The starting design is a 93-residue helical minibinder that lays its first and third helices against the phage terminase small subunit from Rhizobium leguminosarum. Every structure and outcome here comes from computer prediction, with no assay behind it.

Target: MDAHHHHLLTLACEALDQTESCRETIERDGQTFTDRFGQPKERPEVSIMHNSRLAFARLVRELDLDFDGGSDTARPPALRSNRR

Starting design: SNNEARSRSYFRILRFMFKRLVMILSLLDTFPVSRKTLKAIRKTVEGFAATAEEIEAEMEANGIDDEVLKEMAKLIKKLAKIILKKIKKKLNQ

Computed backbone of the complex, before any changes:
């Protein structure tokens, strides 16, 4: 694999780490808090967790010119003959 | 509720395995690795692939339909296959 793929894999790890960190905060503190005006507000970690899950999926798609979800086809780089 | 606990456990296991596979791949692409170490890595990677398959089967059996967990397990199996192929090639040299 080249340096670009290693970089994308590292970013995917970070997205999963952020997802877990946000989940731990929500588990500990709840999904909402009461602001200084007495109004319930959603914690920012709820949106960050959701966005981190989406970022992971996007990174996997970017990696996966060769990783096809539910398919058994894999495509090597096209410097040689490619029949698929 | 039981599926929430299962999903949380699967996520932690799959994240652990994924991060280690990424580090292993970087190691194999960056440094020469002894035959003894290659055989140890092979055993670990085979175990991770088997665990990902077990988690997929358990998710199906329990009706857990989480796209992220499914993608993690699939990626782990694909990375494991790539790493095992690299190890086989290095052991034949």
């Amino acid at each position: 694999m080249d340096a670009h793929h290693h970089h994308l894999l590292t970013l995917a790890c970070e997205a999963l780490d952020q997802t877990e960190s946000c989940r731990e905060t929500i588990e500990r503190d709840g999904q909402t808090f009461t602001d200084r005006f007495g109004q319930p507000k959603e914690r920012p970690e709820v949106s960050i967790m959701h966005n981190s899950r989406l970022a992971f999926a996007r990174l996997v798609r970017e990696l996966d010119l060769d990783f096809d979800g539910g398919s058994d086809t894999a495509r090597p780089p096209a410097l040689r003959s490619n029949r698929r | 509720s039981n599926n929430e606990a299962r999903s949380r456990s699967y996520f932690r296991i799959l994240r652990f395995m994924f991060k280690r596979l990424v580090m292993i791949l970087s190691l194999l692409d960056t440094f020469p690795v002894s035959r003894k170490t290659l055989k140890a890595i092979r055993k670990t990677v085979e175990g991770f692939a088997a665990t990902a398959e077990e988690i997929e089967a358990e998710m199906e059996a329990n009706g857990i339909d989480d796209e992220v967990l499914k993608e993690m397990a699939k990626l782990i199996k694909k990375l494991a296959k790539i790493i095992l192929k690299k190890i086989k090639k290095k052991l034949n040299q």

On the binder's first helix, Phe11, Phe18 and Val22 cover a largely nonpolar strip running from target Leu9 to Thr19, while Arg12, Arg15 and Lys19 pair with target Glu20 and Asp17. On the third, Val68 and Met72 meet target Phe56. All mutations are in the binder, and each design is compared with the working design, the best so far.

## Design 1

Might p.Arg8Ser+p.Phe18Leu be expected to bind more poorly? No; it should bind better, and it becomes the working design. Shortening Arg8 removes a positive charge from beside target Arg23, which may relieve repulsion. Leu18 gives up the ring's contacts with target Leu9, Ala12, Cys13 and Leu16 and reaches Phe56 instead. Either mutation could account for the gain.

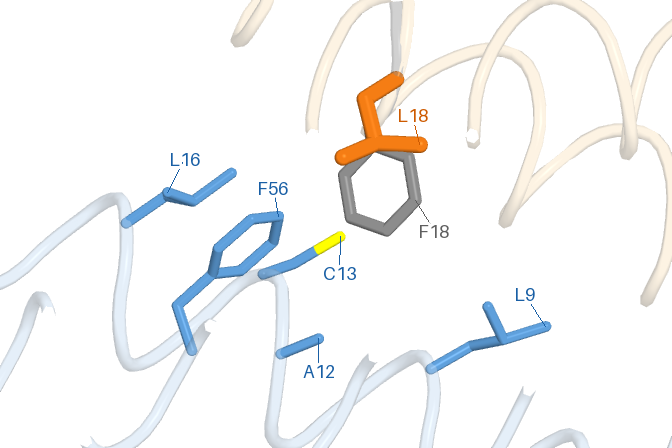
The p.Phe18Leu site with target Leu9, Ala12, Cys13, Leu16 and Phe56, showing the old side chain in gray, the new in orange and the target in blue. Each close-up shows one of several predicted models, with close polar atoms joined by dashes; some don't hold up in repeat predictions, and the text doesn't count them.

## Design 2

Is p.Ser26Ile+p.Glu60Ala a good or bad idea for binding? Good: predicted affinity rises, and both mutations are kept. Ser26 only grazes target His6, whereas the larger, nonpolar Ile26 rests against it. Position 60 makes no lasting contact either way, so the added packing is the likelier cause.

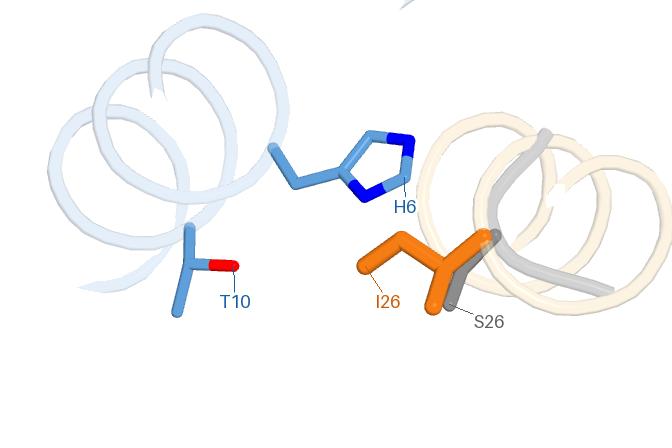
The p.Ser26Ile site with target His6 and Thr10.

## Design 3

What does p.Arg15Ser+p.Leu25Val do to binding? It impairs predicted binding, so the working design stands. Arg15 lies along target Leu16 and Glu20 and forms a salt bridge with Asp17; serine is too short to do either well. Val25 keeps target Met1 but loses His6. The missing salt bridge seems the greater cost.

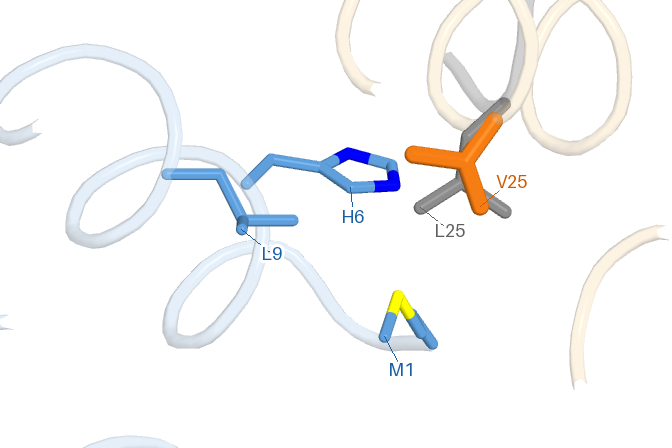
The p.Leu25Val site with target Met1, His6 and Leu9.

## Design 4

Could p.Ser8Arg+p.Gly47Ser weaken binding? No; stronger binding is expected, and this becomes the working design. The restored Arg8 still lies against target Arg23, but now forms salt bridges with Glu20 and Glu27. Arginine apparently suits this spot when it can reach the acids. Ser47 has no steady target contact, though replacing glycine may stabilize the second helix.

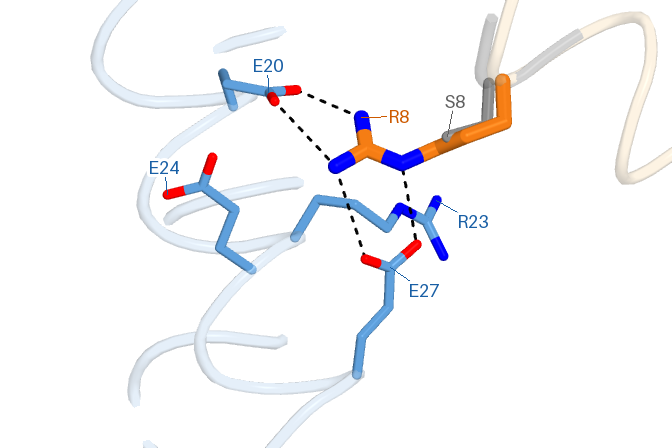
The p.Ser8Arg site with target Glu20, Arg23, Glu24 and Glu27.

## Design 5

Does p.Ile26Ser+p.Met72Trp help or hurt? It hurts badly in the prediction and is set aside. The variant has no reliable placement on the target, so its contacts are unknown. Ile26 had covered target His6, and flexible Met72 had fitted against Leu16 and Phe56. Because earlier designs dock with Ser26, the bulky tryptophan is the main suspect.

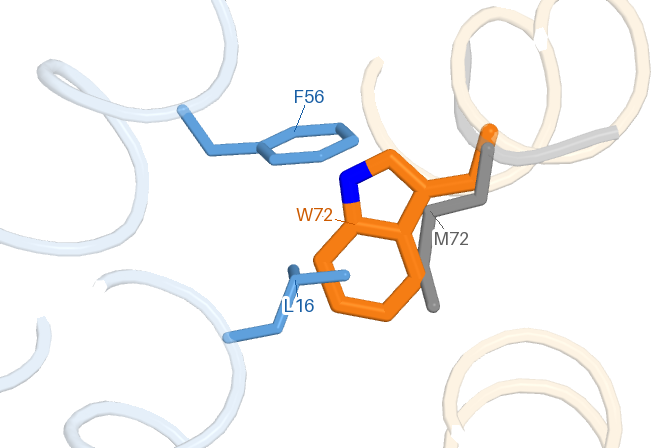
The p.Met72Trp variant laid onto the earlier design's pose, with target Leu16 and Phe56.

## Design 6

How does p.Glu71Leu+p.Lys74Gln affect binding? It enhances predicted binding, and both mutations carry forward. Glu71 puts a negative charge against target Val60 and near the acidic Asp64. Leu71 removes that mismatch and packs against both Ala57 and Val60. This plausibly outweighs the salt bridge to target Asp64 lost when Lys74 becomes glutamine.

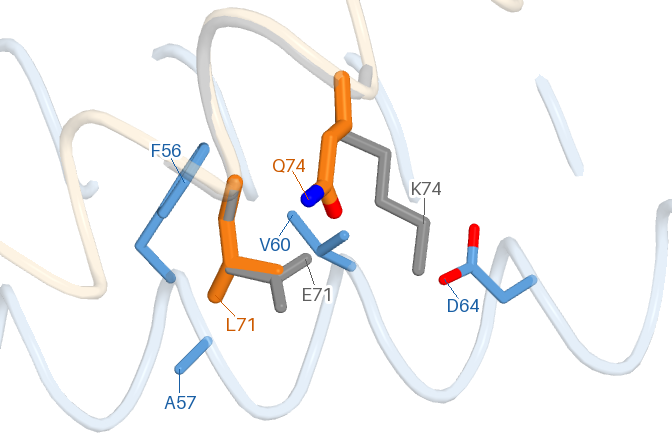
The p.Glu71Leu+p.Lys74Gln sites with target Phe56, Ala57, Val60 and Asp64.

## Design 7

Might p.Lys19Val+p.Lys78Arg bind more poorly? Yes, much poorer binding is expected, and the pair is dropped. Val19 still touches target Cys13 but cannot pair with Asp17. Arg78 keeps the lysine's contacts with target Asp64 and Phe67 and adds a salt bridge to Asp68. That points to the lost charge at 19 as the likelier problem.

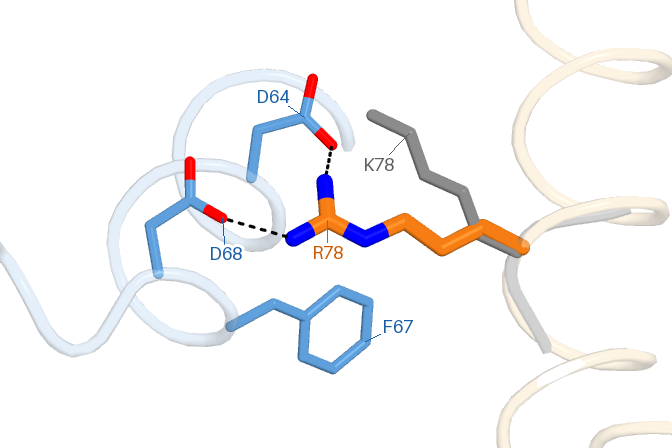
The p.Lys78Arg site with target Asp64, Phe67 and Asp68.

## Design 8

Is p.Val22Glu+p.Leu79Gln a good idea or a bad one? Bad: predicted binding drops, and neither mutation is kept. Glu22 gains a hydrogen bond to target Thr10, and Gln79 one to His5. Both, however, replace nonpolar side chains against target Leu9. Pulling polar groups out of water there probably costs more than the new bonds repay.

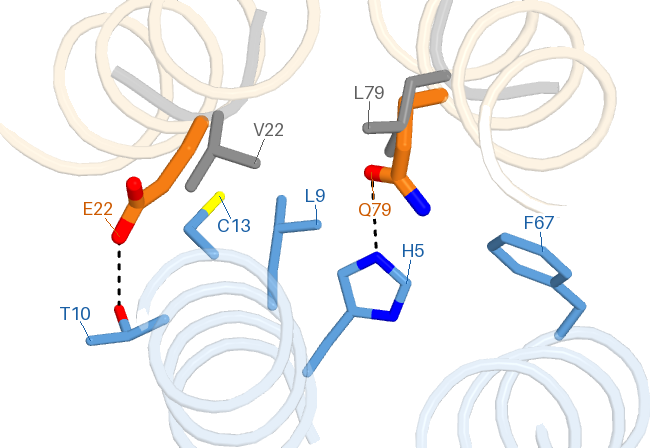
The p.Val22Glu+p.Leu79Gln sites with target His5, Leu9, Thr10, Cys13 and Phe67.

## Design 9

What does p.Leu18Phe+p.Lys85Gly do to binding? It leaves predicted binding about the same, and the working design stays. Phe18 trades target Phe56 for its original contacts with Leu9, Ala12, Cys13 and Leu16, while position 85 remains out of contact. Either hydrophobic residue seems to serve at 18.

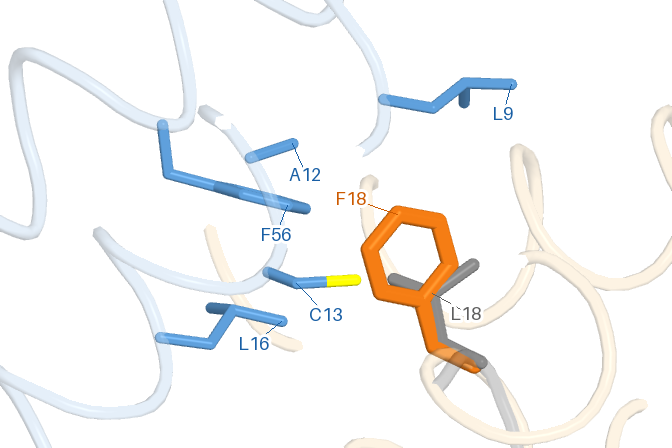
The p.Leu18Phe site with target Leu9, Ala12, Cys13, Leu16 and Phe56.

## Design 10

Could p.Val22Trp+p.Leu75Ile bind less well? Yes, predicted binding falls sharply, so it is discarded. Trp22 keeps target Leu9 and Cys13 and adds a hydrogen bond to Thr10, while position 75 shifts from target Leu9 to Val60 and Phe67. The contacts alone do not explain so large a fall; tryptophan may crowd a space that fits valine.

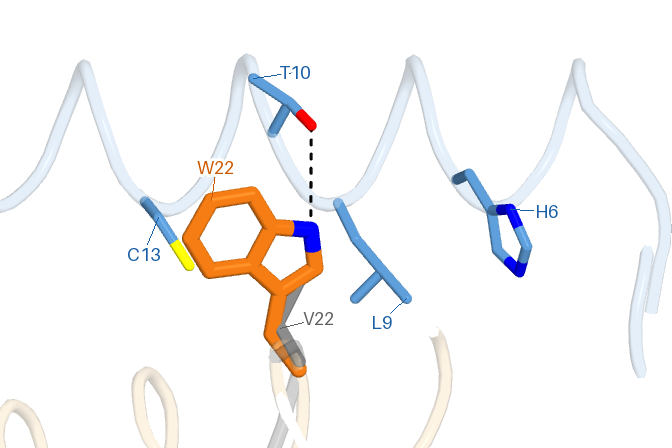
The p.Val22Trp site with target His6, Leu9, Thr10 and Cys13.

## Design 11

Does p.Arg8Gln+p.Leu18Gln help or hurt? It lowers predicted affinity and is not retained. Gln8 stays against target Arg23 but loses the salt bridge to Glu27. Gln18 leaves target Phe56 for Cys13, bringing a polar amide into greasy surroundings. Both changes could contribute.

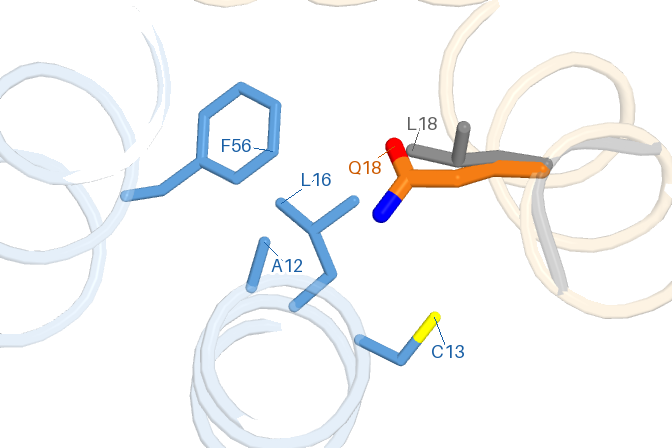
The p.Leu18Gln site with target Ala12, Cys13, Leu16 and Phe56.

## Design 12

How does p.Phe11Tyr+p.Leu71Pro affect binding? It greatly impairs predicted binding, and the working design holds. Tyr11 hydrogen-bonds to the backbone of target Leu16 but loses the phenylalanine's contacts with Thr19 and Arg23. Pro71 keeps target Val60 and loses Ala57. Proline cannot donate a backbone hydrogen bond, so it may also distort the third helix.

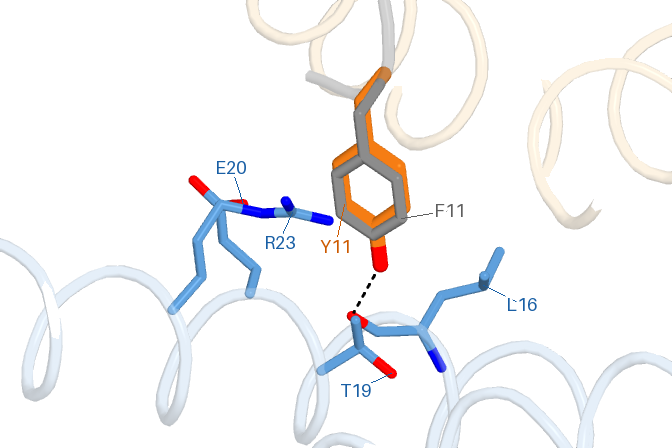
The p.Phe11Tyr site with target Leu16, Thr19, Glu20 and Arg23.

## Design 13

Might p.Phe11Pro+p.Ile26Phe be expected to bind more poorly? Yes, it should, and it is left behind. Phe11 spans target Leu16, Thr19, Glu20 and Arg23, and proline holds none of them. Phe26 meets target His6 just as isoleucine does, so losing the ring at 11 is the more probable cause.

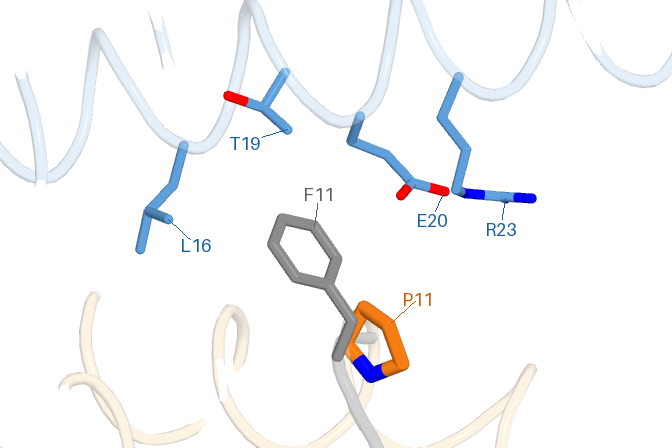
The p.Phe11Pro site with target Leu16, Thr19, Glu20 and Arg23.

## Design 14

Is p.Lys43Thr+p.Ile76Ala good or bad for binding? Neither, really: predicted binding holds steady, and the working design is unchanged. These positions, on the second and third helices, make no lasting target contact before or after, which presumably explains the tolerance.

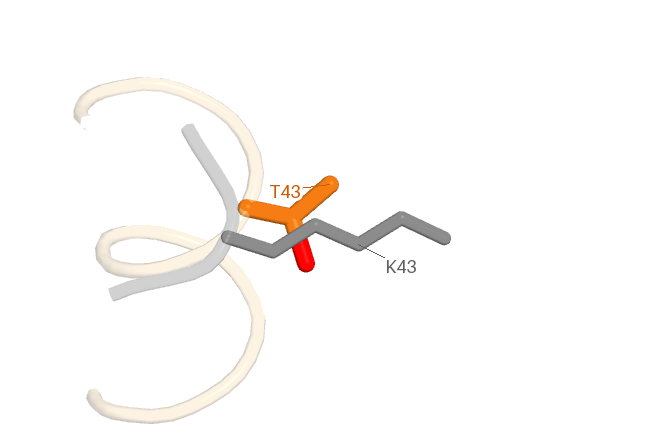
The p.Lys43Thr site, with no target residue close enough to be drawn.

## Design 15

What does p.Leu25Val+p.Leu71Val do to binding? Predicted binding stays much the same, so the leucines remain. Val25 still touches target Met1, and Val71 keeps target Val60 while exchanging Ala57 for Phe56. Smaller nonpolar residues seem adequate at both sites, which adds to the suspicion that p.Arg15Ser caused the drop in design 3.

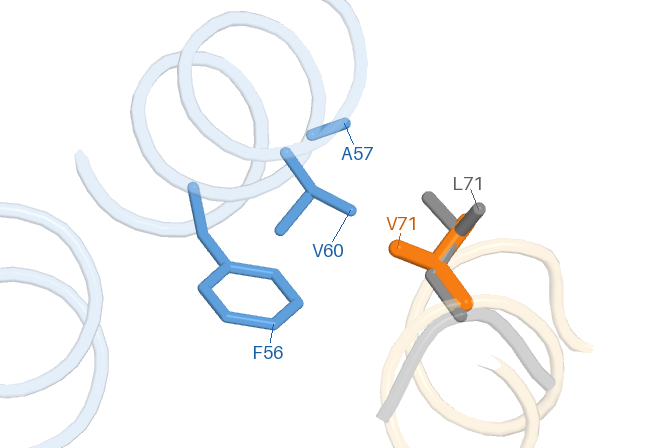
The p.Leu71Val site with target Phe56, Ala57 and Val60.

## Design 16

Could p.Leu71His+p.Met72Phe weaken binding? Yes, far weaker binding is expected, and it is dropped. No trustworthy bound arrangement emerges, so any explanation rests on the old contacts. Histidine would bring polarity to target Ala57 and Val60, and phenylalanine a rigid ring to Leu16 and Phe56. As in design 5, an aromatic residue at 72 may not fit.

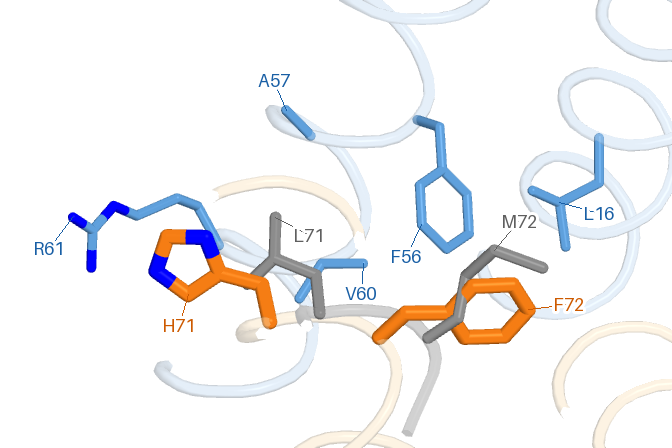
The p.Leu71His+p.Met72Phe sites with target Leu16, Phe56, Ala57, Val60 and Arg61.

## Design 17

Does p.Phe11Ala+p.Lys19Asn help or hurt? It hurts predicted binding severely and is not kept. Ala11 is too small to cover the target surface from Leu16 to Arg23, and Asn19 retains target Cys13 without the salt bridge to Asp17. Binder Arg12 also loses its bridges to target Glu20 and Glu27, so packing and charge pairing probably suffer together.

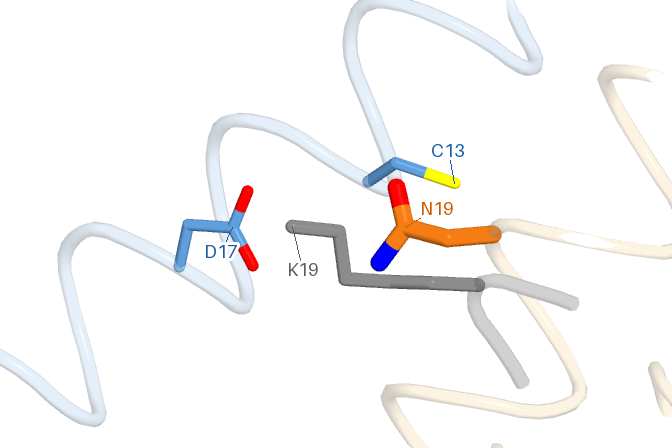
The p.Lys19Asn site with target Cys13 and Asp17.

## Design 18

How does p.Arg15Asp+p.Val22Glu affect binding? It strongly impairs predicted binding, and the working design stands. Asp15 replaces a salt bridge to target Asp17 with a like charge and no longer packs against Leu16 or Glu20. Glu22 again hydrogen-bonds to target Thr10, but loses Cys13. Design 8 also carries Glu22 and falls less, suggesting that the charge reversal adds much of the damage.

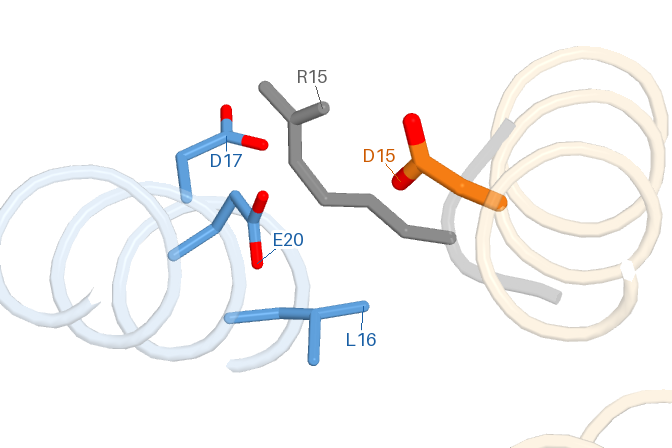
The p.Arg15Asp site with target Leu16, Asp17 and Glu20.

## What the target wants

The best design overall is design 6, which carries p.Phe18Leu+p.Ser26Ile+p.Gly47Ser+p.Glu60Ala+p.Glu71Leu+p.Lys74Gln relative to the start. It is predicted to bind far better than the starting design, with a confidently modelled interface.

Final design: SNNEARSRSYFRILRFMLKRLVMILILLDTFPVSRKTLKAIRKTVESFAATAEEIEAEMAANGIDDEVLKLMAQLIKKLAKIILKKIKKKLNQ

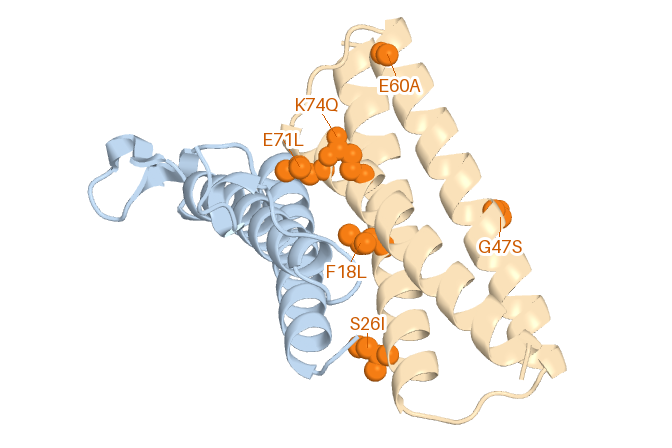
The whole final complex, with the target in pale blue, the binder in pale orange and the side chains that differ from the start as orange spheres.

Because the mutations come in pairs, preferences at single positions are inferences. The predictions favor long, positive side chains along the binder's first helix: Arg15 and Lys19 for target Asp17, and Arg8 and Arg12 for target Glu20 and Glu27. Binder Asp66 and Lys78 supply further salt bridges, to target Arg53 and Asp64.

Beside these charges, the predictions favor nonpolar residues of the right size. On the first helix, that means phenylalanine at 11, leucine or phenylalanine at 18, valine at 22 and isoleucine at 26. On the third, it means leucine or valine at 71 against target Val60, methionine at 72 against target Leu16 and Phe56, and leucines at 75 and 79 against target Leu9.

The predictions argue against removing or reversing the charges facing target Asp17, placing polar groups at 18, 22 or 79, forcing large rings into 22 or 72, and putting proline in the contact helices. An extra hydrogen bond is no reason to expect a gain if it comes at the expense of a snug nonpolar fit.